Researcher: The target is a cupin domain-containing protein from Acidobacteriota, possibly just one domain of it: MKFTLEEFLAKLPSPADEKWKGGVWDVEALRKKNVSLVFFAPRGTDYQTFHDEDEFYFIIRGWGELTIDDKTFSCETGDAFFVPAKVSHHFENFTDDFATWAIFF

The starting nanobody, numbered sequentially along its chain, is: EVQLQESGGGLVQAGGSLRLSCAASGSISSDDSLGWYRQAPGKQREVVAVINDEDSIYYVDSVKGRFTISRDNAKNTVYLQMNSLKPEDTAVYYCNVIDPLRGLIAEWGKGTLVTVSS

A model of the two together, with the target as the first chain:
Amino acid sequence: MKFTLEEFLAKLPSPADEKWKGGVWDVEALRKKNVSLVFFAPRGTDYQTFHDEDEFYFIIRGWGELTIDDKTFSCETGDAFFVPAKVSHHFENFTDDFATWAIFF
Amino acid sequence: EVQLQESGGGLVQAGGSLRLSCAASGSISSDDSLGWYRQAPGKQREVVAVINDEDSIYYVDSVKGRFTISRDNAKNTVYLQMNSLKPEDTAVYYCNVIDPLRGLIAEWGKGTLVTVSS
Repeated sequence: MKFTLEEFLAKLPSPADEKWKGGVWDVEALRKKNVSLVFFAPRGTDYQTFHDEDEFYFIIRGWGELTIDDKTFSCETGDAFFVPAKVSHHFENFTDDFATWAIFF
Repeated sequence: EVQLQESGGGLVQAGGSLRLSCAASGSISSDDSLGWYRQAPGKQREVVAVINDEDSIYYVDSVKGRFTISRDNAKNTVYLQMNSLKPEDTAVYYCNVIDPLRGLIAEWGKGTLVTVSS
């Protein structure tokens, strides 16, 4: 299977319950057992805090910042990040074209 | 559509305690996470605490050890027990329905004012 940047940008924003007024800026490309590949292109404010899965982020477009726990890192296209399970994190100060692949396991 | 009703705010002396409650109704499920946020005068709204559907909990560092979030799923209600209150905790407190993994948050309610006097 091949998943392209253009294909997944065109899918966003995803359909959302009316309660998610800022839109839904992620879409799952693949799920296999307990592993998922998600295209995540945040817009506006990223309200992430924590989740029970370990996670890799791969920055594929644009630039911004990722705060993991109490440390803030610059994000550039080509960078990868590991976020351990249950560790608070969120993106901020990102460009209008910012996009990532996320792998949850 | 989500509807949120916060209560329990008020004026309290530093070192005191308050318990906030928030009833959530509308387009919510037991799988949704619940959170408390606050906005001090002249500041941006910030997360205080989040509890997910499996009772895993996040606290912002400034409240760890002093605040406790809990939920009653039968009532779709989230609580915030606030102990050892400081003047810096003065803010309007909002509850919300959140998806902390996807970074989603529902519409903001009216909030409940907490004032901590020194």

Modeller: Every structure and binding effect here is computed rather than measured.

Researcher: The first round combines D99T, G103E and I105L in CDR3. Binder Asp99 rests against target Trp20, while binder Gly103 shares a backbone hydrogen bond with target Tyr47, which binder Ile105 also contacts. What happens?

Modeller: Predicted binding is far weaker, so the starting sequence stays the working design. The variant has no reliable placement on the target. Glutamate may crowd glycine's close backbone approach, but the mutations cannot be separated.

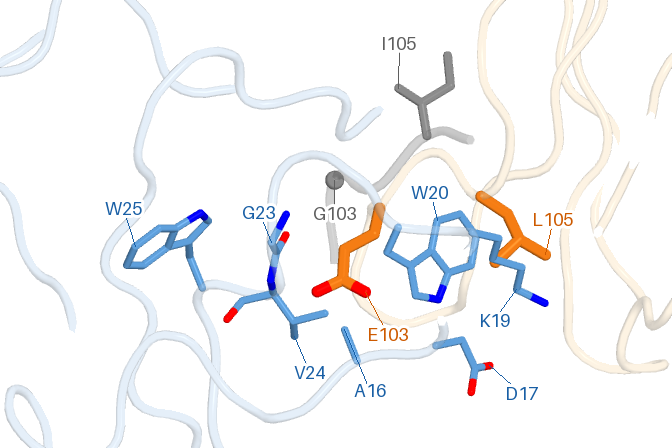
G103E and I105L are overlaid on the earlier pose near target Trp20 and Val24, with old side chains gray, new ones orange and target residues blue. Each close-up shows one of several predicted models, with close polar atoms joined by dashes; the text goes by what most predictions agree on, which may be fewer bonds.

Researcher: What about R102Q alone? Binder Arg102 lies against target Asp26 and forms a salt bridge with it.

Modeller: That brings a large predicted loss. Glutamine still touches Asp26, but the salt bridge goes, as does the backbone hydrogen bond from binder Pro100 to target Thr49. This acidic spot apparently wants a positive partner.

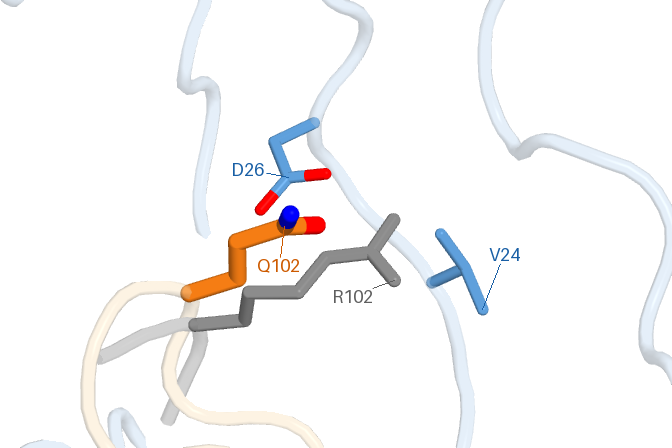
R102Q is shown beside target Val24 and Asp26.

Researcher: Next come D32Y, P100K and I105P. Binder Asp32, in CDR1, pairs with target Lys19, binder Pro100 bonds to the backbone of target Thr49, and binder Ile105 meets target Tyr47.

Modeller: Predicted affinity is much lower, and no convincing complex emerges. Removing a charge pair could hurt, and so could relocating proline, whose ring restricts the shapes a loop can take.

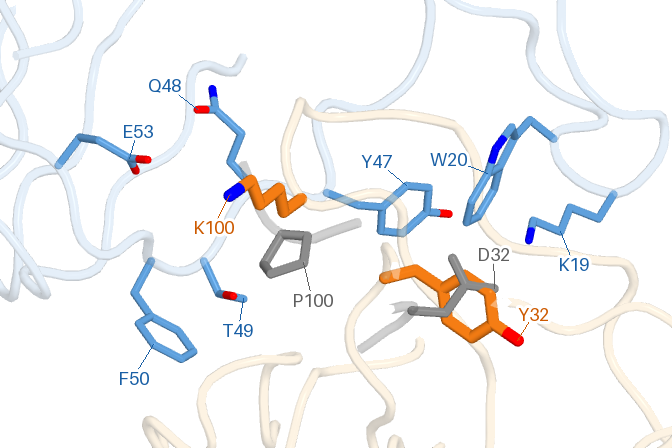
P100K and D32Y are overlaid on the earlier pose near target Lys19, Thr49 and Phe50.

Researcher: And V50M, L101R and L104I? Binder Val50, in CDR2, touches target Thr49 and Phe50. Binder Leu101 meets target His51 and Phe104, and binder Leu104 meets target Trp20 and Val24.

Modeller: This variant is predicted to bind more tightly and becomes the working design. Each new side chain keeps those neighbours, and Arg101 adds a salt bridge to target Glu53, despite the like charge of target Arg31 nearby. Binder Val47 and Ile98 now reach target Tyr47, and binder Val97 reaches Trp20, though the backbone bonds of binder Ser27, Pro100 and Gly103 disappear. The charge pair and broader packing may both help, but no single mutation can be credited.

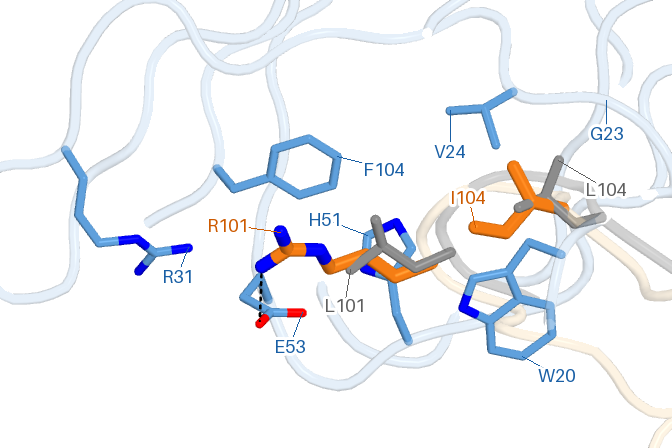
L101R and L104I are shown with target Trp20, Val24, Arg31, His51, Glu53 and Phe104.

Researcher: How does E107Y fare? In the working design, binder Glu107 only grazes target Lys19, Lys21 and Gly22.

Modeller: The predicted effect is strongly negative, with no dependable pose. Those light contacts explain little, though a negative charge near the lysines may help even without close pairing.

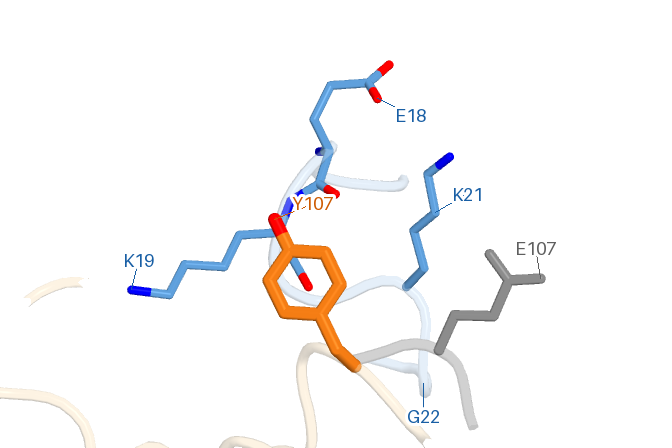
E107Y is overlaid on the earlier pose near target Lys19, Lys21 and Gly22.

Researcher: Now take R101K, R102H and E107N. The binder's arginines pair with target Glu53 and Asp26 respectively, and its Glu107 skims the target lysines.

Modeller: Predicted binding is weaker. Lys101 keeps the Glu53 salt bridge, but His102 offers Asp26 a hydrogen bond in place of one, and Asn107 makes no lasting contact. Binder Ile105 also loses a backbone bond to target Gly22. Since histidine is mostly neutral, poorer charge matching is a plausible cause.

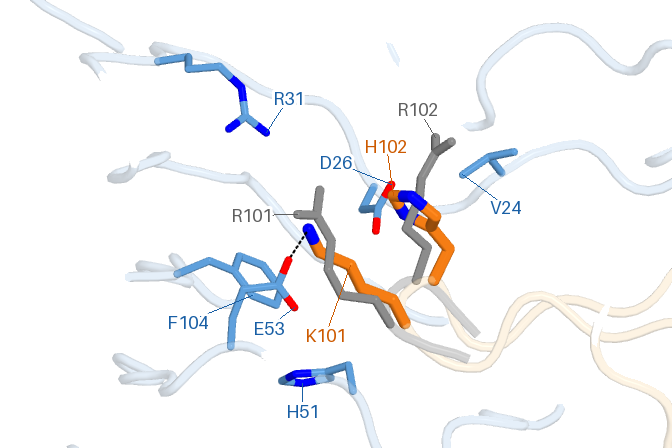
R101K and R102H are shown with target Asp26, Arg31, Glu53 and Phe104.

Researcher: What of Y58V, R101L and G103S? Binder Tyr58 lies against target Thr49, Phe50 and Ser88, binder Arg101 pairs with target Glu53, and binder Gly103 brushes target Asp46, Tyr47 and Gln48.

Modeller: They give a large predicted loss. Ser103 hydrogen-bonds to Asp46 and the neighbouring backbone, but Val58 keeps only Phe50, Leu101 cannot form the salt bridge, and several binder contacts with Tyr47 vanish. The new hydrogen bonds seem not to repay what is lost.

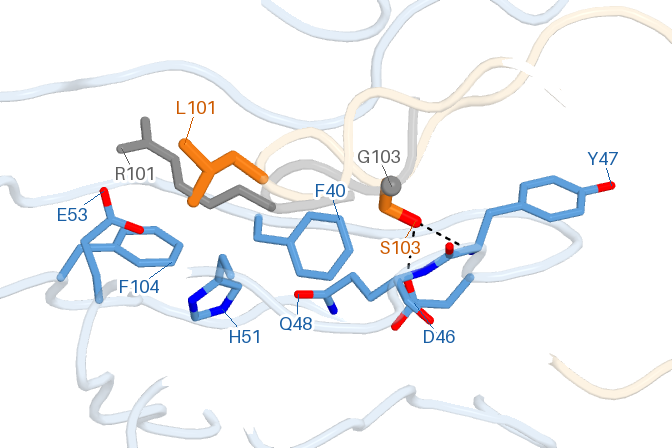
R101L and G103S are shown with target Asp46, Tyr47, Gln48 and Glu53.

Researcher: Then S27A, I57R and I104M? Binder Ser27 and Ile57 hardly reach target Lys19 and Phe50 respectively, while binder Ile104 sits against target Trp20 and Val24.

Modeller: Predicted affinity is lower. The new residues have much the same contacts, although binder Val47 leaves target Tyr47. Flexible methionine might fit less snugly than branched isoleucine, but the contacts do not settle the cause.

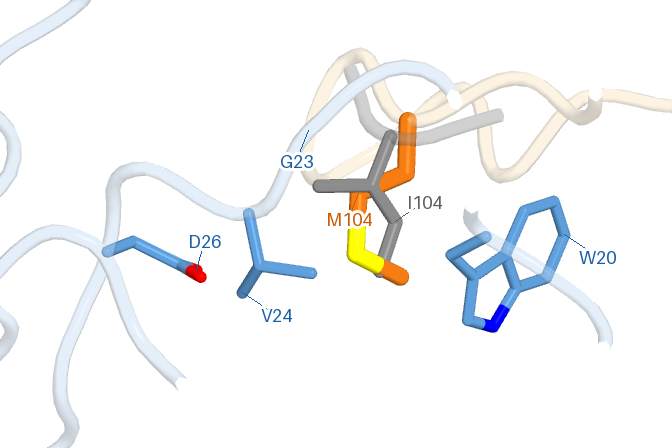
I104M is shown beside target Trp20 and Val24.

Researcher: Consider N52D, V97F and I98L. Binder Asn52 just brushes target Phe50, binder Val97 touches target Trp20, and binder Ile98 touches target Tyr47.

Modeller: The variant is predicted to bind more weakly. Those contacts persist, Phe97 also reaches target Lys19, and binder Gly103 regains its backbone bond to Tyr47. Nothing there explains the result, so added contacts alone are a poor guide.

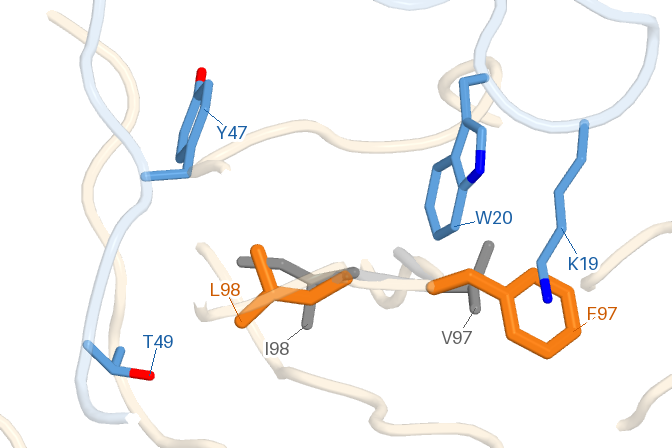
V97F and I98L are shown with target Lys19, Trp20 and Tyr47.

Researcher: What does G103E do by itself? Binder Gly103 has only glancing contact with target Asp46, Tyr47 and Gln48.

Modeller: Predicted binding is far weaker, and the binder finds no trustworthy position. Glycine probably matters because it needs little room and permits unusual backbone angles. Glutamate also brings negative charge toward Asp46.

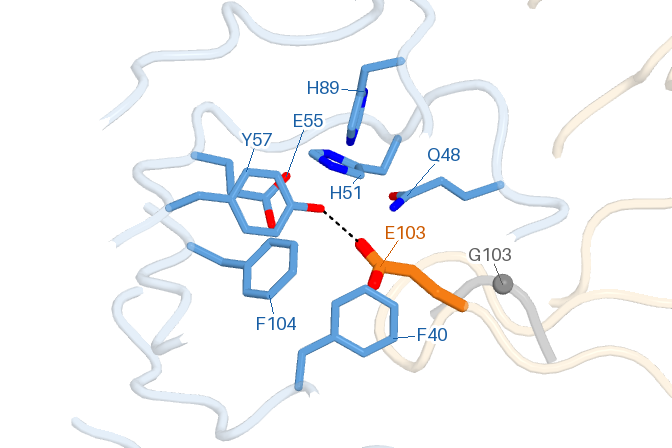
G103E is shown with target Phe40, Gln48, His51 and Glu55.

Researcher: How about I98V, P100G and I104P? Binder Ile98 meets target Tyr47, binder Pro100 skirts target Gln48 through His51, and binder Ile104 meets target Trp20 and Val24.

Modeller: Here the predicted loss is large, and the complex is too uncertain to read contacts from. Loosening CDR3 with glycine while constraining it elsewhere with proline could distort the loop.

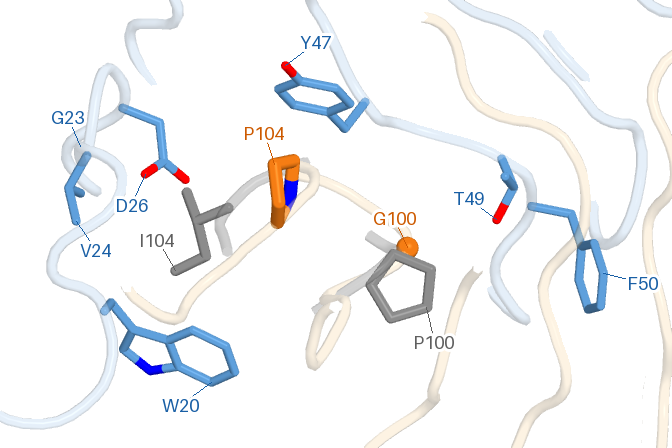
I104P and P100G are overlaid on the earlier pose near target Trp20, Val24 and Thr49.

Researcher: And I98T alone, where the binder's isoleucine lies against target Tyr47?

Modeller: That is a predicted gain, and it carries into the working design. Thr98 gives up the Tyr47 contact and only grazes target Trp20, so contacts do not account for it. A smaller, polar, still branched side chain may suit the base of the loop.

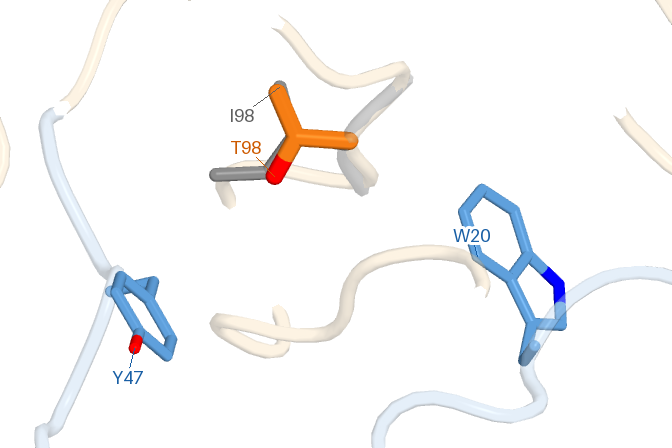
I98T is shown with target Trp20 and Tyr47.

Researcher: Next are I57T, Y58W and I104L. Binder Ile57 skims target Phe50, binder Tyr58 contacts target Thr49, Phe50 and Ser88, and binder Ile104 contacts target Trp20 and Val24.

Modeller: Predicted affinity falls steeply. Thr57 stays peripheral, Trp58 loses Thr49, and Leu104 trades its partners for target Tyr47. Leucine reached Trp20 and Val24 in the starting design, so this may reflect a shifted pose more than leucine itself.

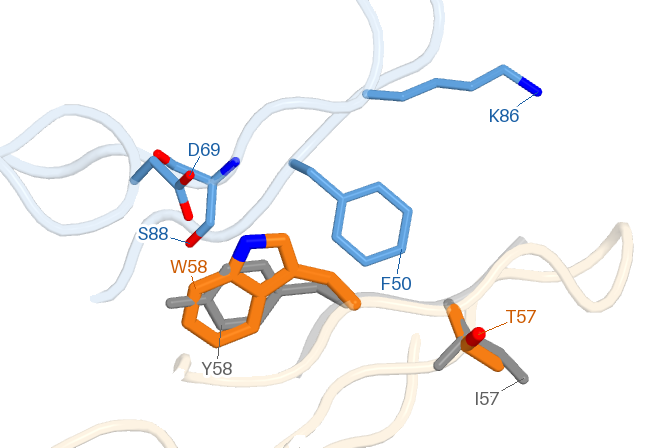
Y58W and I57T are shown near target Phe50 and Ser88, with the old binder overlaid on the new pose.

Researcher: What follows from D32L, T98E and G103H? Binder Asp32 pairs with target Lys19, binder Thr98 grazes target Trp20, and binder Gly103 lightly meets target Asp46 through Gln48.

Modeller: The predicted effect is sharply negative, leaving no credible binding arrangement. Leucine cannot pair with lysine, and histidine adds bulk at the glycine position. Either could contribute, as could Glu98.

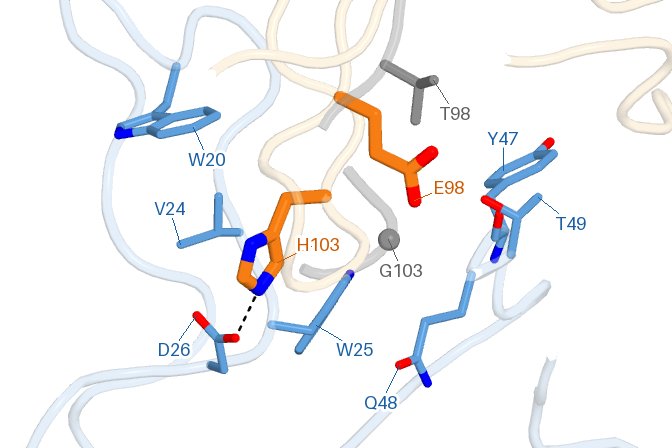
G103H and T98E are shown with target Trp20, Asp26, Tyr47 and Gln48.

Researcher: What about I105L on its own? Binder Ile105 touches target Gly22 and Tyr47 and shares a backbone hydrogen bond with Gly22.

Modeller: It is predicted to bind much more weakly. Leucine keeps Tyr47 but loses Gly22, bond included. Binder Met50 leaves target Phe50 and binder Tyr58 leaves target Thr49, though some contacts form elsewhere. Isoleucine branches closer to the backbone than leucine, which may hold the loop against Gly22.

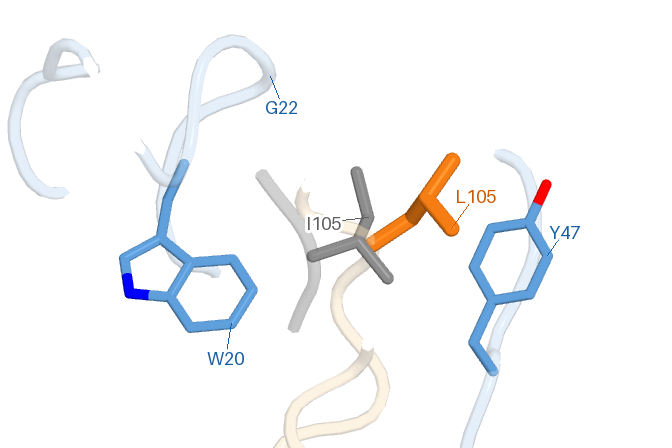
I105L is shown with target Trp20, Gly22 and Tyr47.

Researcher: Suppose I105L comes with S27A and I104V. Binder Ile105 holds target Gly22 and Tyr47, binder Ser27 brushes target Lys19, and binder Ile104 meets target Trp20 and Val24.

Modeller: Predicted binding is weaker than the working design's, though less markedly than with I105L alone. Leu105 again loses Gly22, while Val104 keeps its neighbours. Backbone hydrogen bonds from Ala27 to Lys19 and from binder Gly103 to Tyr47 may partly compensate.

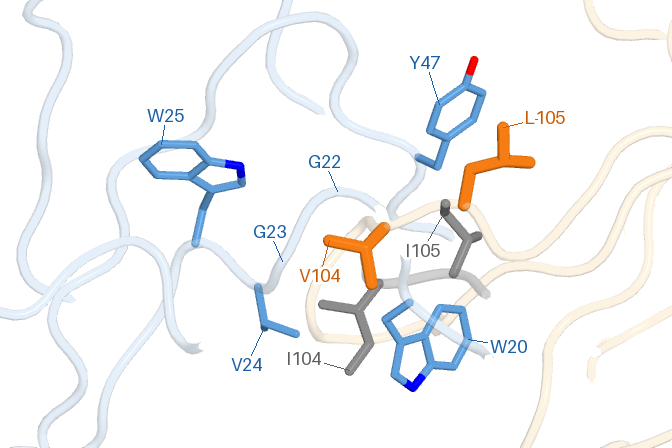
I105L and I104V are shown with target Trp20, Gly22, Val24 and Tyr47.

Researcher: And D32L, D99S and G103Y? Binder Asp32 pairs with target Lys19, binder Asp99 rests against target Trp20, and binder Gly103 edges target Asp46 through Gln48.

Modeller: The result is a large predicted loss, with no settled pose. The mutations are not separated, but every replacement of Gly103 accompanies a steep drop, which suggests little tolerance for a side chain there.

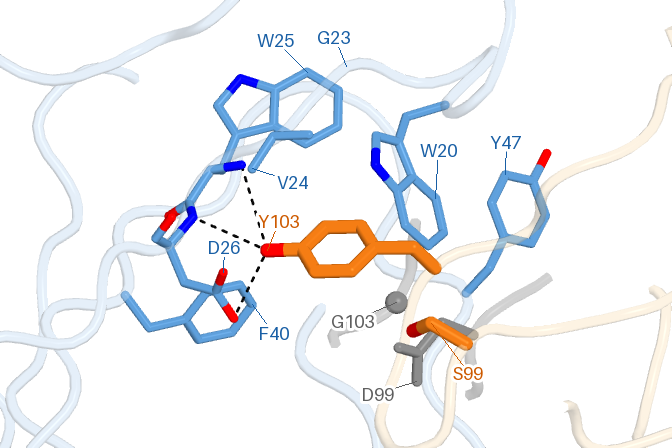
G103Y and D99S are shown with target Trp20, Phe40 and Tyr47.

Researcher: Which design comes out best overall?

Modeller: The one carrying V50M, I98T, L101R and L104I. It is predicted to bind far more tightly than the start, with moderate confidence in its modelled interface: EVQLQESGGGLVQAGGSLRLSCAASGSISSDDSLGWYRQAPGKQREVVAMINDEDSIYYVDSVKGRFTISRDNAKNTVYLQMNSLKPEDTAVYYCNVTDPRRGIIAEWGKGTLVTVSS

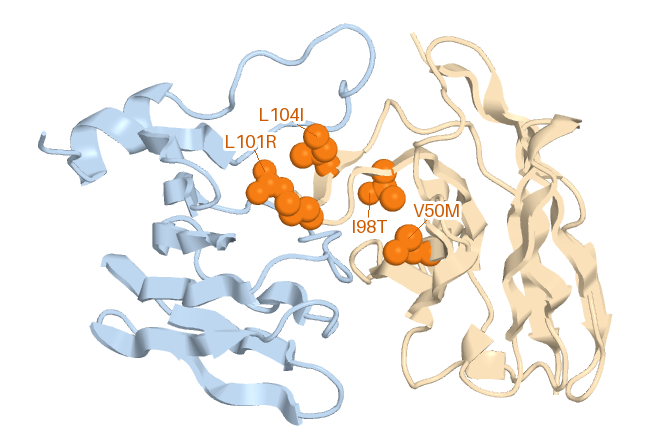
The final complex shows the target in pale blue, the binder in pale orange and the side chains that differ from the start as orange spheres.

Researcher: So what does this target want from a binder?

Modeller: The predictions favor nonpolar cover for its exposed aromatic rings. Binder Val97 and Ile104 meet target Trp20, as does Asp99. Binder Ile105 and framework Tyr37, Val47 and Trp108 gather around target Tyr47, while binder Met50 and Tyr58 cover target Thr49 and Phe50.

They also favor matched charges, with binder Arg102 facing target Asp26, binder Asp32 facing target Lys19, and glutamate at binder position 107. Binder Arg101 lies against target His51 and Phe104, although its Glu53 salt bridge is absent from the final model.

Single mutations give the clearest guidance. At binder position 98, threonine is preferred to isoleucine. The changes to avoid are neutralizing Arg102, adding bulk at Gly103, putting tyrosine at 107, and exchanging Ile105 for leucine, which costs the modelled backbone bond to target Gly22.